# Substitutions in a minibinder against molybdopterin synthase

The starting design is a 67-residue, three-helix minibinder set against the catalytic subunit of molybdopterin synthase from Aspergillus fumigatus.

Starting design: NLPDDIRRLLRQGSSEEEIVEIIVKKLLEEGGNDLSEDEIEEYRAVLRDIIKQLKEEMELEEKLEQQ

Target: MATQPPQDQTSTTPSLPPHLDPTTYPRILTSATHNIHLELTYSTLNPTVALEHTSSPAAGANVLFLGTTRDTFEGRAVSQLSYTSYPPLALKSLMSIATRAVEKFDLKGVYIAHRLGVVPISEASIVVAVSAGHRGMAWKAAEEVLEEVKEKVEIWKREEFVDGGMEWRENRERDAEGRILSSTEGGK

Helix 3 supplies much of the interface. Its Glu39 and Tyr43 meet target Tyr86, Val46 rests on target His19, and Ile50 and Gln53 cover a strand surface formed by target Trp156, Arg158 and Trp168. The binder's N-terminal end reaches the same tryptophans and target Glu170, while helix 2 meets target Leu89 and Lys92.

All structures and binding outcomes here are computer predictions, not measurements. Each trial modifies the template, meaning the best design so far.

## Trial 1: leucine 35 to methionine, aspartate 49 to glutamine

The pair scores about level with the starting design, which remains the template. In a binder loop, Leu35 only grazes target Pro88 and Lys92, whereas Met35 lies against target Tyr86. On helix 3, Gln49 settles onto target Leu20, which the aspartate hardly reaches. The binder shifts and picks up other contacts, without a net predicted benefit.

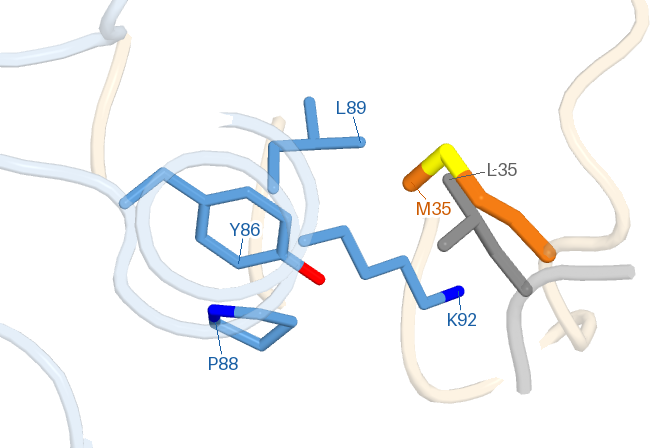
Leucine 35 to methionine near target Tyr86, Pro88, Leu89 and Lys92, with the old side chain gray, the new one orange and target residues blue. These views use one predicted model apiece and draw its polar contacts as dashes; the description keeps to bonds found in a majority of the models.

## Trial 2: asparagine 1 to serine

Serine at the N-terminus is computed to be neutral and is not kept. Both side chains hydrogen bond to target Glu170, with serine adding some packing as the pose shifts. Either small polar residue appears adequate here.

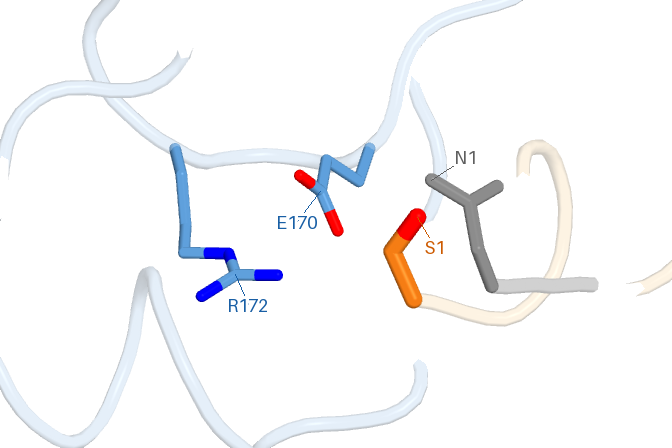
Asparagine 1 to serine, with target Glu170 and Arg172.

## Trial 3: glutamine 53 to glutamate

This substitution is predicted to stabilize the complex, and Glu53 enters the template. On helix 3, Gln53 hydrogen bonds to target Arg158 and lies against both it and Trp168. Glutamate retains the packing against the arginine and forms a salt bridge with it, in an adjusted pose. Since the two side chains are nearly the same size, charge pairing is the likely source of the gain.

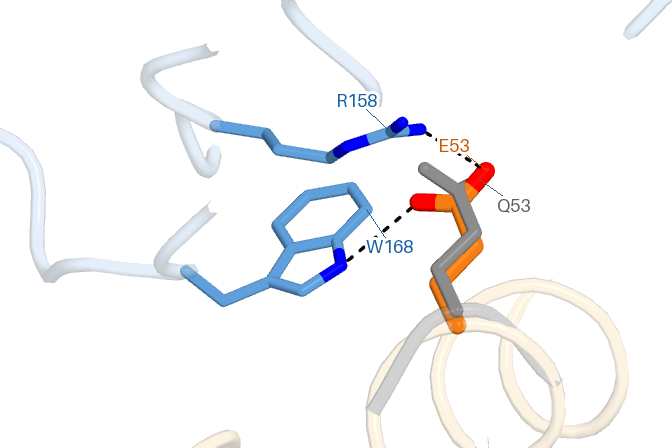
Glutamine 53 to glutamate, with target Arg158 and Trp168.

## Trial 4: serine 14 to lysine, aspartate 49 to phenylalanine

The variant ranks alongside the template, so neither substitution is carried forward. Binder loop position 14 has no consistent contact before or after. Phe49 gives up the aspartate's hydrogen bond to target His19 and spreads over target Leu20, Thr84 and Trp168, in what may be an even trade.

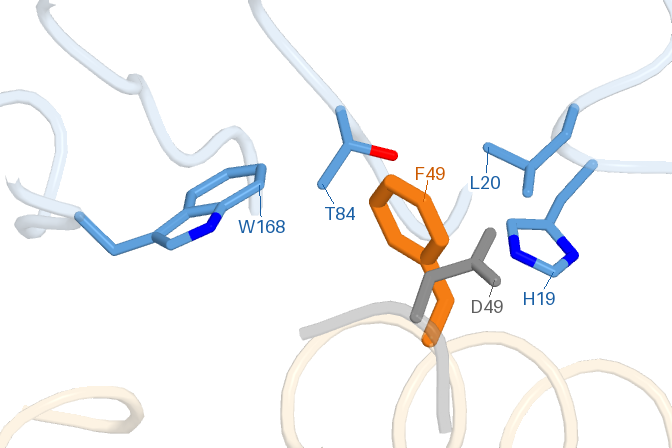
Aspartate 49 to phenylalanine, with target His19, Leu20, Thr84 and Trp168.

## Trial 5: glutamate 39 to valine, glutamate 53 to tyrosine

Together these score far below the template and are dropped. In the template, Glu39 makes a backbone hydrogen bond with target Tyr86 and leans on Pro88, while binder Glu53 pairs with target Arg158. The variant cannot be placed reliably, so its contacts are unknown. Tyrosine cannot form the salt bridge, and valine is shorter and less suited to a helix, so either could contribute.

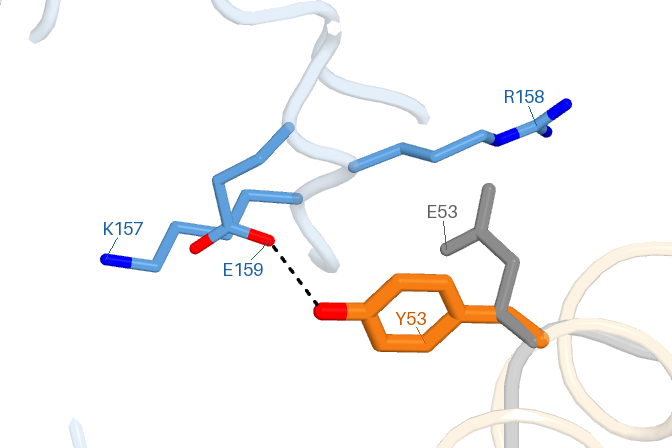
Glutamate 53 to tyrosine, with the old binder overlaid on the new pose beside target Lys157, Arg158 and Glu159.

## Trial 6: tyrosine 43 to phenylalanine

The Phe43 variant is a poorer predicted binder, and the template stands. The ring on helix 3 meets target Tyr86 with or without its hydroxyl. However, the binder moves, losing the salt bridge from Asp34 to target Lys92 and the contacts of Val46 and Asp49 with target His19. The cost may come from that repositioning, since the local contact does not explain it.

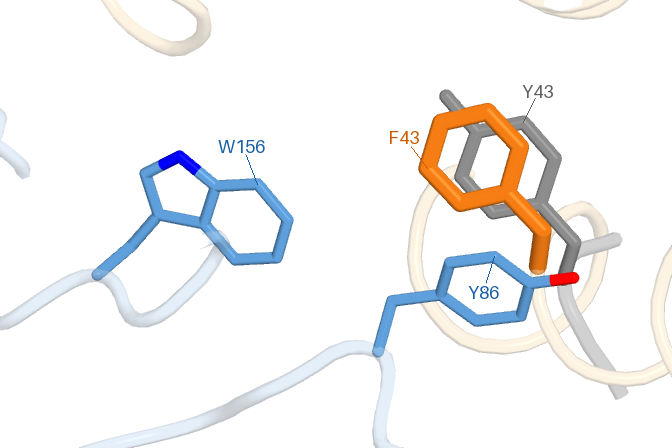
Tyrosine 43 to phenylalanine, with target Tyr86 and Trp156.

## Trial 7: glutamate 39 to leucine, valine 46 to glutamine

These helix 3 substitutions are predicted to destabilize the complex greatly and are discarded. No dependable pose emerges. In the template, Glu39 meets target Tyr86 and Pro88, and Val46 sits against target His19, where a longer polar chain may fit badly. Both variants lacking Glu39 have fallen sharply, but each carries a second change that could be responsible.

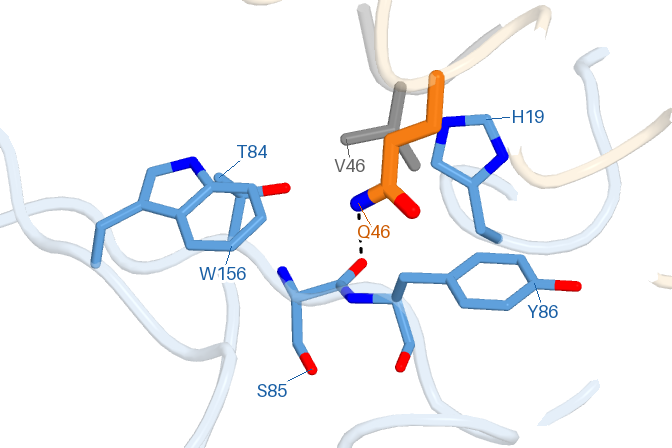
Valine 46 to glutamine, with target His19, Thr84, Ser85, Tyr86 and Trp156.

## Trial 8: aspartate 49 to phenylalanine

Phe49 alone leaves the ranking about unchanged and is not adopted. It again exchanges the hydrogen bond to target His19 for packing against Leu20, Thr84 and Trp168. In the shifted pose, binder Glu42 gains a hydrogen bond to target His19 but loses its salt bridge to Arg27. Gains and losses seem to cancel.

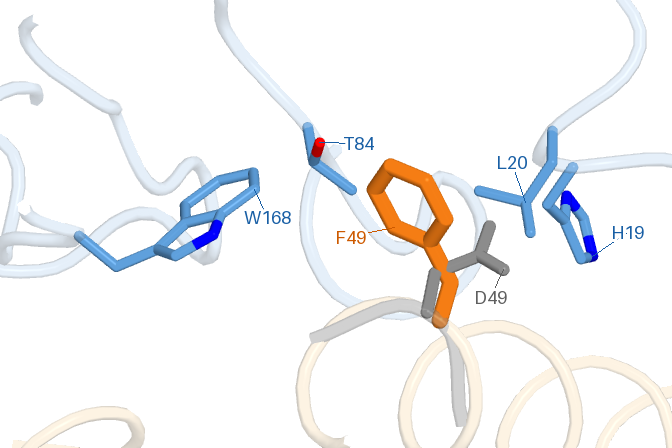
Aspartate 49 to phenylalanine, among target His19, Leu20, Thr84 and Trp168.

## Trial 9: glycine 31 to asparagine, tyrosine 43 to phenylalanine

This combination scores far above the template, and both substitutions are carried forward. On helix 2, Gly31 has no lasting contact, whereas Asn31 rests against target Leu89. Binder Phe43 keeps the ring contact with target Tyr86.

Because Phe43 alone is unfavorable on the same template, Asn31 accounts for the difference from trial 6. Its side chain plausibly fills space beside the target leucine, and replacing a flexible glycine may also steady the backbone. Whether Asn31 would do as well alongside Tyr43 is not shown.

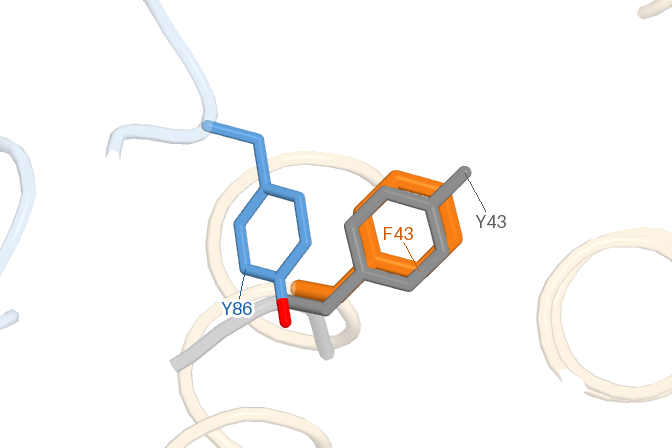
Tyrosine 43 to phenylalanine, beside target Tyr86.

## Trial 10: asparagine 1 to serine

On the updated template, Ser1 again scores about the same and is left out. It hydrogen bonds to target Glu170, which Asn1 now only brushes, while binder Leu27 loses touch with target Leu89. A hydrogen bond from a chain end, probably mobile and exposed to water, may be worth little.

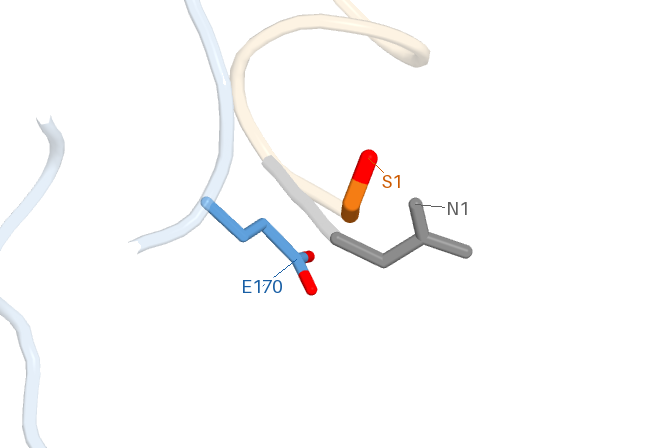
Asparagine 1 to serine, beside target Glu170.

## Trial 11: aspartate 4 to asparagine

Removing this charge is computed to be neither favorable nor unfavorable, and the template is unchanged. Neither residue at this helix 1 position holds a contact with the target, which likely explains the indifference, even though the pose shifts and contacts appear elsewhere.

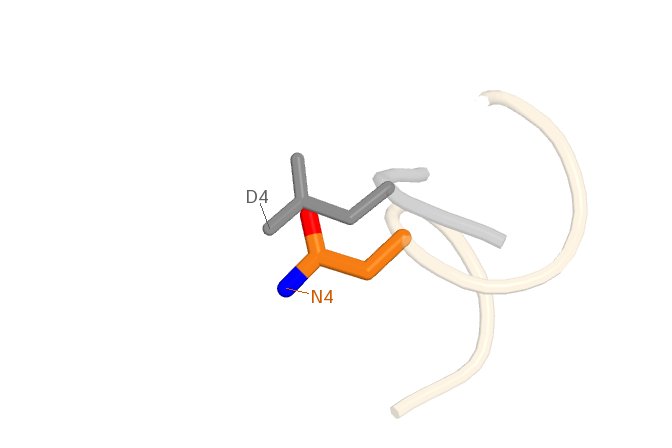
Aspartate 4 to asparagine, with no target residue near enough to draw.

## Trial 12: asparagine 31 to glycine, alanine 45 to asparagine

The double substitution ranks far worse and is set aside. Its placement on the target is uncertain. Glycine removes the side chain that meets target Leu89, and a penalty for that would agree with trials 6 and 9. Binder Ala45, on helix 3, only skims target Pro17 and His19, but a larger residue there could add a cost of its own.

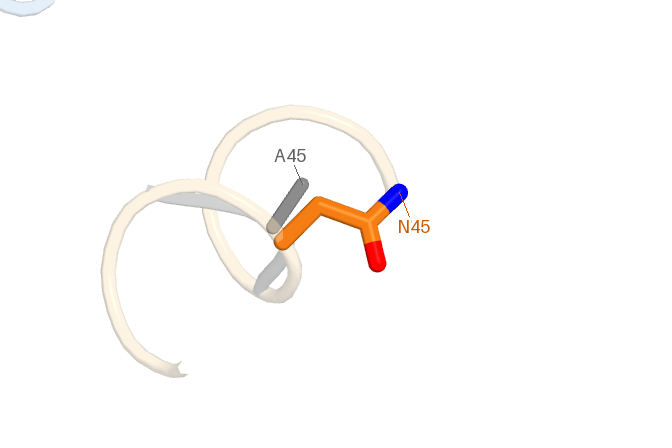
Alanine 45 to asparagine, with the old binder overlaid on the new pose and no target residue within drawing range.

## Trial 13: isoleucine 50 to leucine, glutamate 61 to glutamine

These helix 3 changes are computed to be unfavorable and are not retained. Ile50 touches target Thr84 and Trp156, while Leu50 keeps only the tryptophan. Position 61 goes from no regular contact to a glancing one with target Glu167. Binder Glu42 and Asp49 also lose contacts with target His19. Leucine's different branching may unsettle the helix's fit, though the two substitutions are not separated.

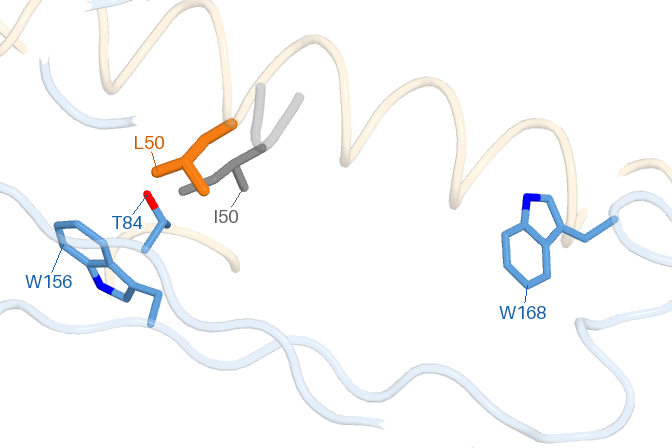
Isoleucine 50 to leucine, with target Thr84, Trp156 and Trp168.

## Trial 14: leucine 35 to phenylalanine

Phenylalanine in this loop scores below the template, so leucine stays. The ring presses against target Tyr86, Pro88 and Leu89, which leucine scarcely touches, but the binder shifts and its Leu27 and Asn31 both leave target Leu89. The rigid ring may displace more useful contacts, whereas flexible methionine appears tolerated in trial 1.

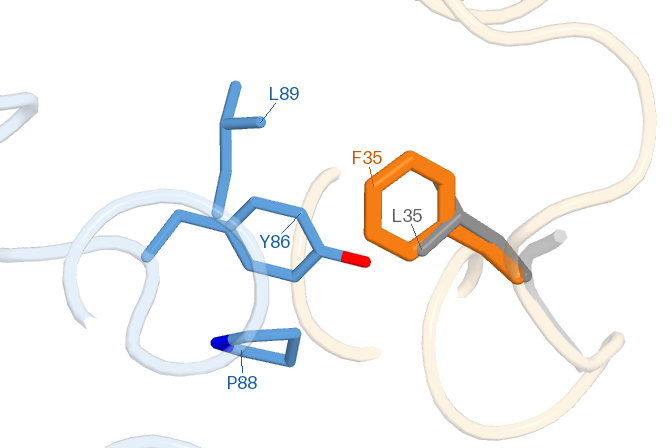
Leucine 35 to phenylalanine, with the old binder overlaid on the new pose beside target Tyr86, Pro88 and Leu89.

## Trial 15: aspartate 49 to glutamine

The Gln49 variant is a better predicted binder and becomes the template. Glutamine preserves the aspartate's hydrogen bond to target His19, adds one to Thr84 and lies against Leu20. Elsewhere, binder Glu56 gains a salt bridge to target Arg158.

The longer amide seems to combine packing with hydrogen bonding, which phenylalanine cannot do. In trial 1 the same substitution reaches target Leu20 without these hydrogen bonds and brings no net gain, so its value probably depends on the surrounding sequence and pose.

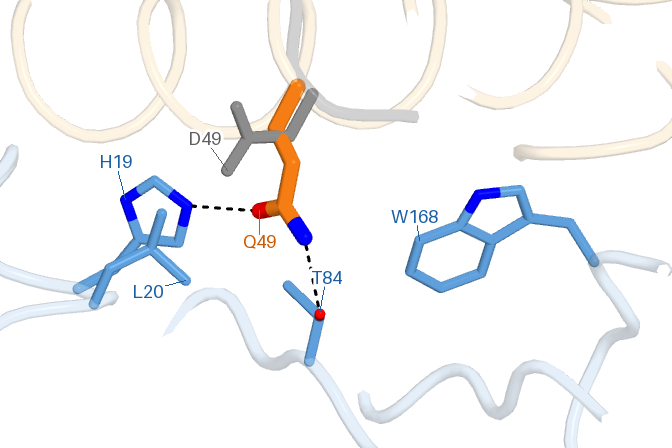
Aspartate 49 to glutamine, with target His19, Leu20, Thr84 and Trp168.

## The final design

The best design overall comes from trial 15 and carries Asn31, Phe43, Gln49 and Glu53. It ranks far better than the start, and its interface is predicted with moderate confidence.

Final sequence: NLPDDIRRLLRQGSSEEEIVEIIVKKLLEENGNDLSEDEIEEFRAVLRQIIKELKEEMELEEKLEQQ

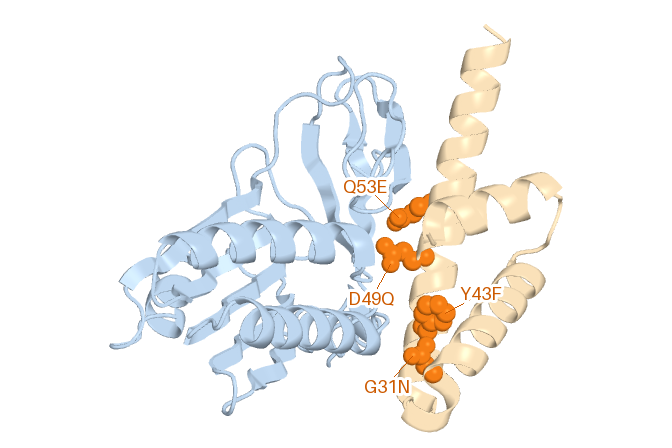
The final complex, with the target pale blue, the binder pale orange and side chains that differ from the start as orange spheres.

## What this target wants from a binder

The predictions favor a helix 3 that pairs polar contacts with a nonpolar center. They prefer an acidic residue at position 53, facing target Arg158, and a long neutral amide at 49, bridging target His19 and Thr84. The best design keeps an aromatic ring at 43 against target Tyr86, Val46 against target His19 and Tyr86, and Ile50 against target Trp168. On helix 2, asparagine at 31, reaching target Leu89, is strongly favored over glycine when Phe43 is present. Binder positions 1, 4 and 14 appear indifferent to the changes tried.

The predictions disfavor phenylalanine at 35 and the pairing of Phe43 with Gly31. They also suggest caution in replacing binder Glu39, Val46 or Ile50, although that evidence comes only from paired substitutions. Added bulk brings no predicted gain where it costs existing contacts with target His19 or Leu89.